# Shaping a nanobody against a PqqD family chaperone

The target is a lasso peptide biosynthesis chaperone of the PqqD family from Micromonospora ureilytica, and the sequence used here may be one domain of it.

Target sequence: MTLSLRRDVVLNEVDDGLVLLDERTGRYWHLNGTAEQMLRELLAGHSPAETAHRLTAVPANDAPVDDEFRNRVTADVQAFVDGLVRAKLVTT

The site runs from a strand carrying W29 and H30, through a short loop at L31 and N32, into a helix bearing G33, T34, Q37 and M38. Further helical residues, including L55, F69, V73, D76, F80, G83 and L84, add a largely hydrophobic surface, bordered by a loop from V58 to N61.

The binder is a 117-residue nanobody that reaches the site with all three of its CDR loops.

Starting design: QVQLQESGGGLVQPGGSLRLSCAASGFTFSSYDMRWYRQAPGEEREFVAFINKWGNQINYADSVKGRFTISRDNGKNTLYLQMNSLKPEDTAVYFCVADGPFGEESWGQGTQVTVSS

Residues are numbered sequentially along each chain, not by an antibody scheme. All structures and binding effects described here are inferred by computation, not observed in experiments. Each variant adds one binder mutation to the incumbent, the best design so far, and is compared with it.

## Around target N32

The first variant, D33->H in CDR1, is predicted to be very harmful. In the starting design, D33 hydrogen bonds to the side chains of target N32 and T34 and to the backbone of G33 and T34. With histidine, the complex cannot be modelled reliably. The first turn of a helix exposes backbone NH groups that suit a small carboxylate, and a bulky, mostly neutral ring is probably a poor substitute.

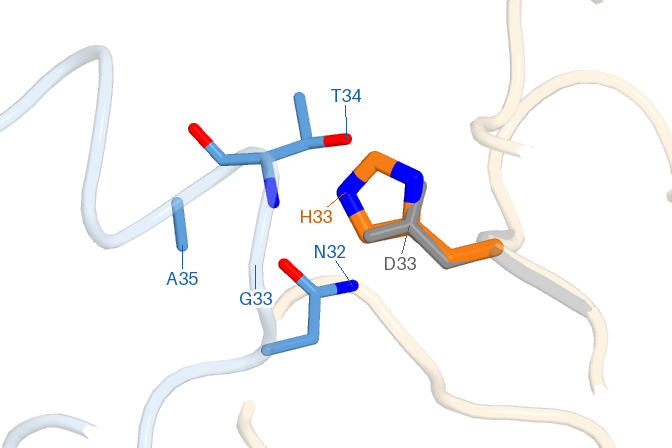
D33->H laid onto the earlier design's pose near target N32, G33, T34 and A35, with the old side chain gray, the new one orange and target residues blue. Only one of the repeated predictions is pictured each time, with dashes for its possible hydrogen bonds; only those that persist from model to model count as bonds in the text.

With P101->F in CDR3, the modelled interface improves. Proline offers only a backbone-to-backbone hydrogen bond with target N32. Phenylalanine keeps that bond and also lies against target T34, A35, M38 and F80. The gain plausibly comes from covering nonpolar surface that proline leaves unused. This variant becomes the incumbent, and F101 is carried forward.

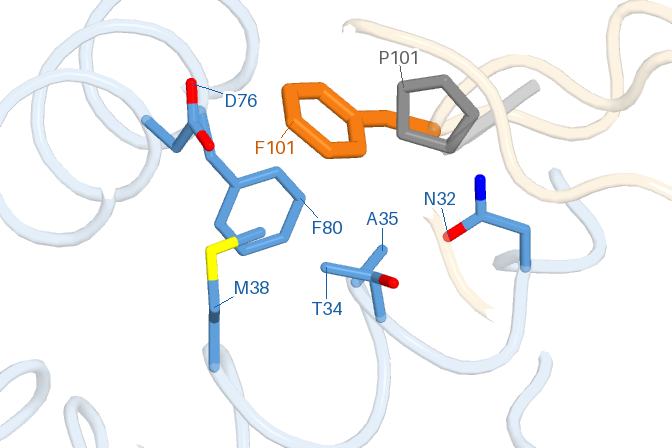
P101->F with target N32, T34, A35, M38, D76 and F80.

Next door, G100->S makes the modelled interface deteriorate sharply. G100 hydrogen bonds to target N32 through its backbone, and the serine variant has no trustworthy placement on the target. Glycine fits tight spaces and adopts backbone angles that other residues resist, and either property could matter here.

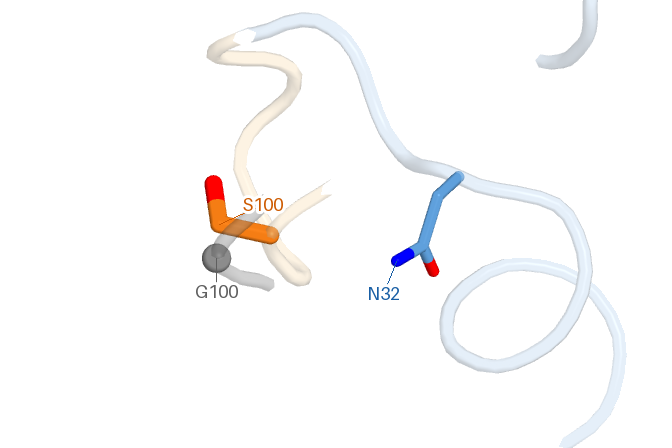
G100->S beside target N32.

## The hydrophobic surface and the adjoining strand

F102->L, also in CDR3, is predicted to be strongly harmful. In the incumbent, the F102 ring nestles among target W29, L31, F80, G83 and L84. Leucine yields no dependable model of the complex. It is hydrophobic too, but smaller and branched, so it may be unable to span this patch as a flat ring does.

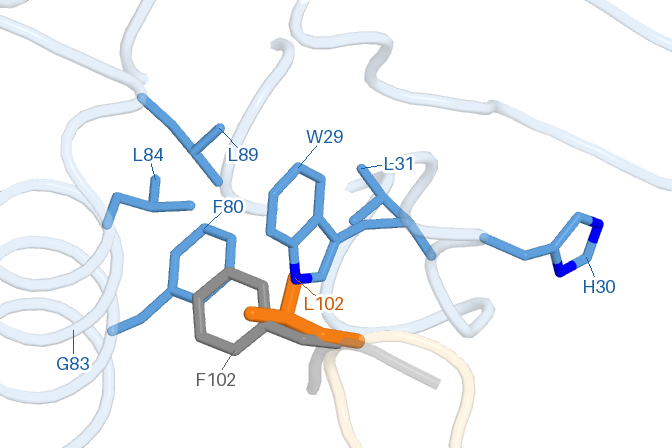
F102->L among target W29, L31, F80, G83 and L84.

The modelled interface also deteriorates greatly with G100->A. The binding geometry becomes uncertain, so the backbone bond from position 100 to target N32 can no longer be assumed. Since alanine adds only a methyl group, serine's hydroxyl is unlikely to be the whole problem. Even the smallest side chain may crowd or distort this part of the loop.

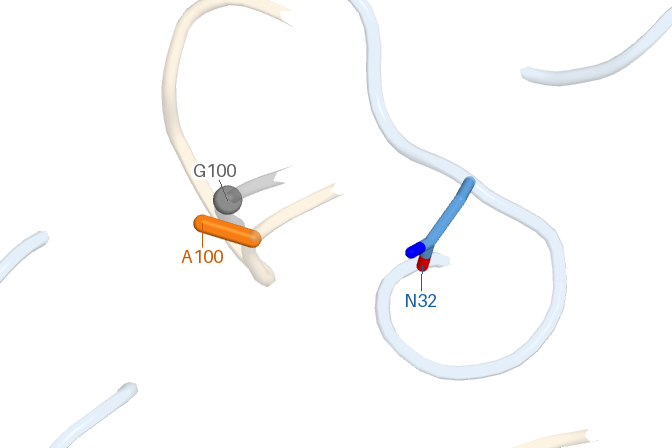
G100->A beside target N32.

In CDR2, W54->H is predicted to do severe harm. W54 spreads across target T34, M38, L55, F69, V73 and D76, and it hydrogen bonds to D76. No credible arrangement emerges for the histidine variant. Histidine can also donate a hydrogen bond, but its small polar ring presumably cannot replace the broad nonpolar face of tryptophan.

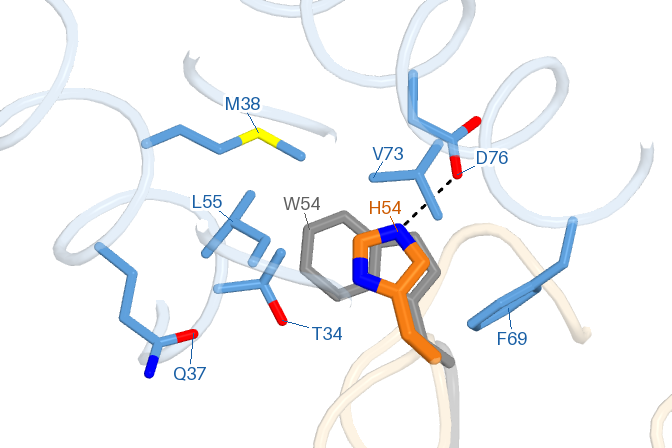
W54->H with target T34, M38, L55, F69, V73 and D76.

Returning to CDR3, F102->T causes a large deterioration in the modelled interface. Removing the ring from between target W29 and F80 leaves the binder without a well-defined position. Threonine is short and partly polar, and would probably leave most of this hydrophobic patch uncovered.

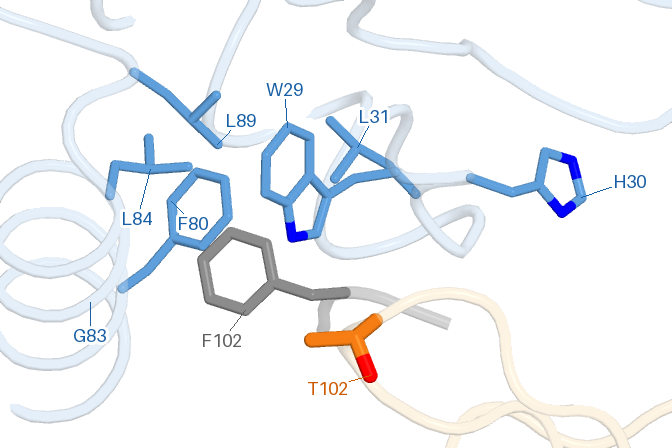
F102->T among target W29, L31, F80, G83 and L84.

G103->L is predicted to be very harmful as well. G103 forms a backbone-to-backbone hydrogen bond with target H30, in the strand, whereas the leucine variant cannot be placed with any certainty. Such a bond requires the main chains to approach closely, and a bulky side chain may obstruct that approach or reshape the loop.

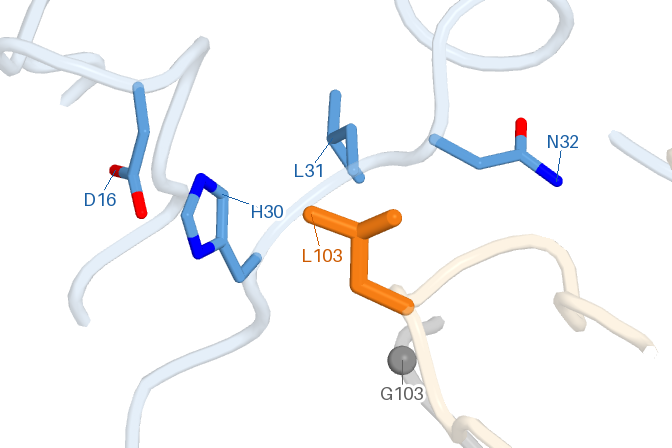
G103->L near target D16, H30, L31 and N32.

F102->Y adds just a hydroxyl, yet the modelled interface deteriorates steeply. Tyrosine still touches target W29 and F80, but loses the contacts phenylalanine makes with L31, G83 and L84. A likely reading is that the patch has neither room nor a partner for the polar tip, which displaces the ring. Being aromatic is not sufficient here.

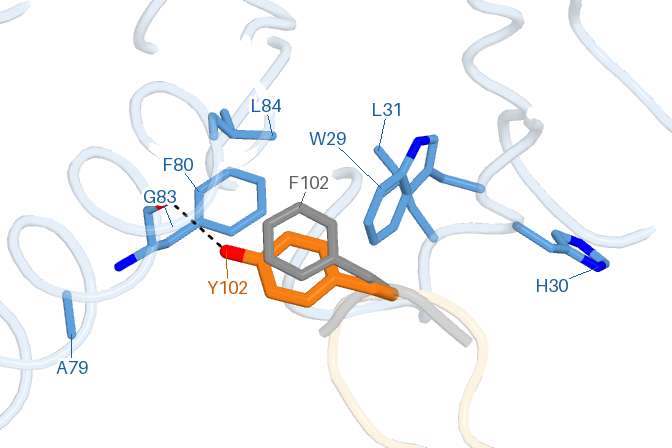
F102->Y with target W29, L31, F80, G83 and L84.

## The CDR2 edge and the patch beside target W29

The CDR2 mutation N56->V is predicted to be highly harmful. In the incumbent, N56 only grazes target L55 and F69. Valine rests against target P59 and F69 and makes a backbone-to-backbone hydrogen bond with A60, while binder I58 also gains contact with A60. Across the interface, however, binder F102 loses touch with target G83. The binder may shift as a whole, so that local gains come at the expense of a better fit elsewhere.

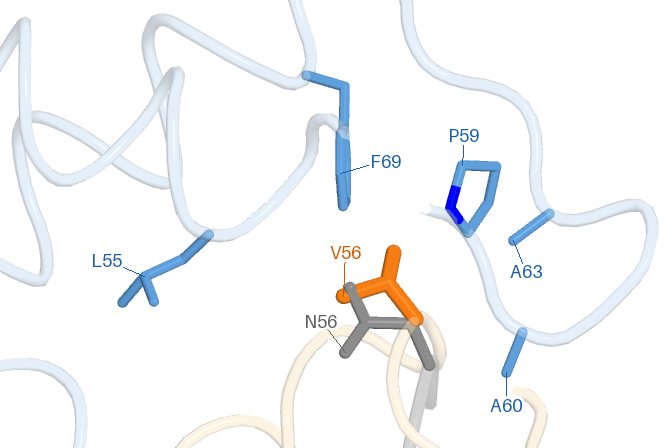
N56->V near target L55, P59, A60 and F69.

With F102->K, the modelled interface again deteriorates badly. Of the target residues surrounding phenylalanine, lysine reaches only W29. Binder D33 also stops resting against target N32, and binder F101 loses target M38. A charged, flexible chain is ill suited to a nonpolar patch, and the wider losses suggest that F102 helps hold other parts of the binder in place.

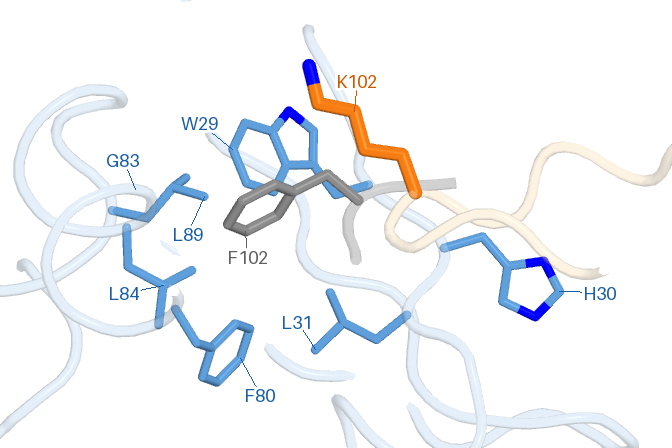
F102->K among target W29, L31, F80, G83 and L84.

Trimming the CDR2 edge with N56->A is predicted to be very harmful, and the complex has no reliable model. The slight contacts of N56 with target L55 and F69 do not explain so large an effect. Asparagine may support the shape of the loop, or its amide may matter: in the starting design it hydrogen bonds to the backbone of target L55.

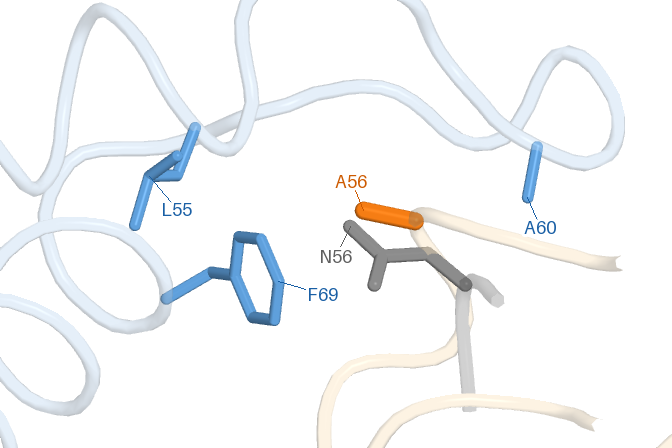
N56->A near target L55, A60 and F69.

For F102->V, the prediction is another strongly harmful result. The ring's contacts, from target W29 across to L84, give way to an unresolved binding mode. Valine resembles threonine in shape but lacks its hydroxyl, so removing polarity does not rescue a short side chain. Reach and shape appear to count too.

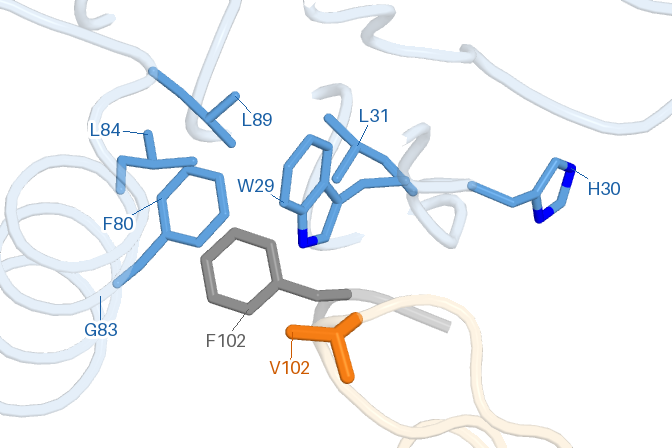
F102->V among target W29, L31, F80, G83 and L84.

The modelled interface deteriorates markedly with N56->F. Where asparagine merely brushes target L55 and F69, phenylalanine presses against both and against target T56. These added contacts do not account for the loss. Nonpolar replacements of small, medium and large size all fare poorly, which points to asparagine's polarity or backbone preferences as the useful property.

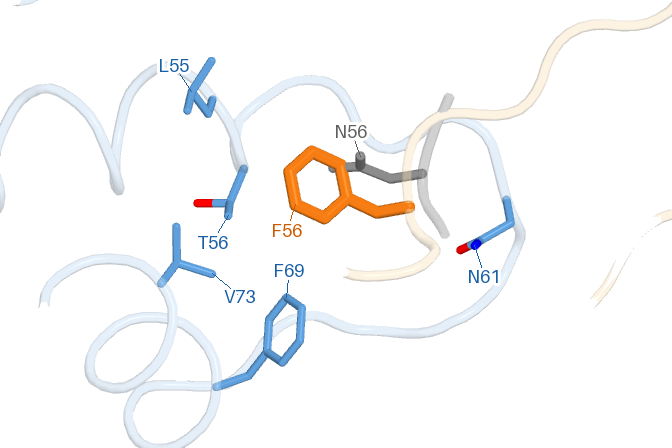
N56->F with target L55, T56, N61, F69 and V73.

One position along, Q57->K is predicted to be helpful. Q57 has only marginal contact with target Q37 in the incumbent. Lysine lies against Q37, and binder N52 gains a hydrogen bond to the same residue. No salt bridge appears, so the benefit may come from the long side chain settling against Q37 and favoring that neighboring bond. This variant, carrying F101 and K57, is the new incumbent.

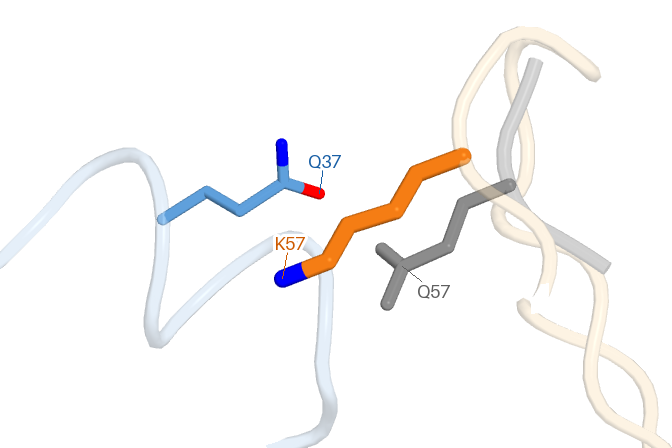
Q57->K beside target Q37.

F102->M makes the modelled interface deteriorate substantially. Methionine retains contact with target W29 and L31 but gives up F80, G83 and L84. Although long and nonpolar, it covers only the strand side of the patch. Phenylalanine's rigid ring seems better able to bridge from there to the helix.

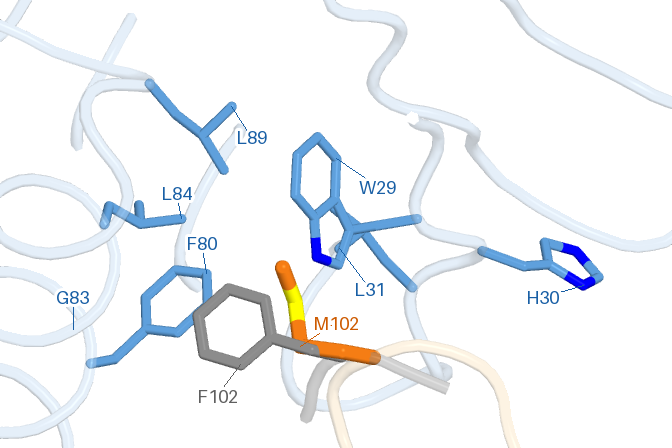
F102->M among target W29, L31, F80, G83 and L84.

## Acidic binder residues near target N32

D99->S in CDR3 improves the modelled interface. Aspartate and serine make the same backbone hydrogen bond to target N32, so the direct contact does not explain the gain. The differences lie elsewhere, as binder K53 and F101 both gain close contact with target D76. Removing a charge that has no evident partner on the target may let the loops seat more closely. S99 joins F101 and K57 in the incumbent.

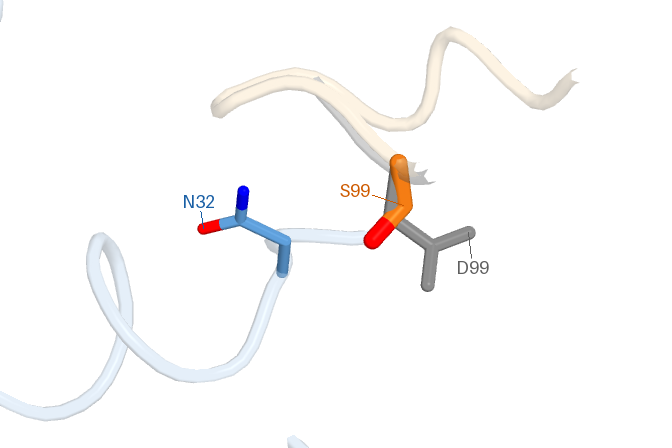
D99->S beside target N32.

In CDR1, D33->E is predicted to be severely harmful. D33 sits against target N32 and T34, hydrogen bonding to the T34 side chain and to the backbone of G33 and T34. With glutamate, the binder has no convincing position. The charge is preserved, so the extra methylene probably carries the carboxylate past its partners. Together with the histidine result, this suggests a need for aspartate's exact geometry.

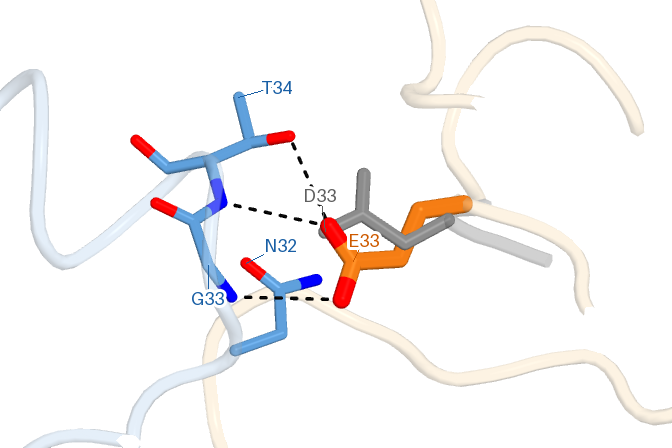
D33->E near target N32, G33 and T34.

## The whole interface

The best design overall combines P101->F, Q57->K and D99->S. Its modelled interface is greatly improved over the start and is predicted with confidence.

Final design: QVQLQESGGGLVQPGGSLRLSCAASGFTFSSYDMRWYRQAPGEEREFVAFINKWGNKINYADSVKGRFTISRDNGKNTLYLQMNSLKPEDTAVYFCVASGFFGEESWGQGTQVTVSS

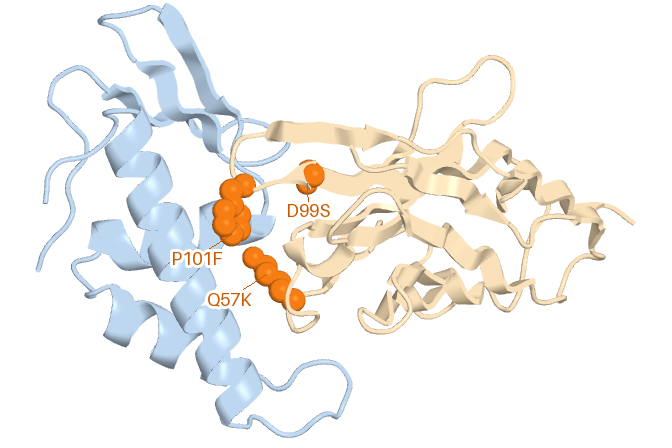
The final complex, with the target pale blue, the binder pale orange and side chains that differ from the start shown as orange spheres.

The predictions favor large aromatic side chains over the target's hydrophobic surface. Binder W54 covers target M38, L55, F69 and V73 while hydrogen bonding to D76, which also forms a salt bridge with binder K53. F101 lies against target T34, A35, M38 and F80, and F102 bridges W29 and L31 to F80, G83 and L84. Position 102 prefers phenylalanine to every alternative tried, even tyrosine.

Around target H30 to T34, the models favor close polar fit: aspartate at binder position 33, glycines at 100 and 103, and a small neutral serine at 99. At the CDR2 edge, they favor lysine at 57 against target Q37 and asparagine at 56, which in the final design hydrogen bonds to the backbone of target L55 and V58.

The changes predicted to be worth avoiding are shrinking the rings at 54 or 102, adding polarity at 102, giving either glycine a side chain, enlarging D33, and making position 56 nonpolar, even when that creates new contacts.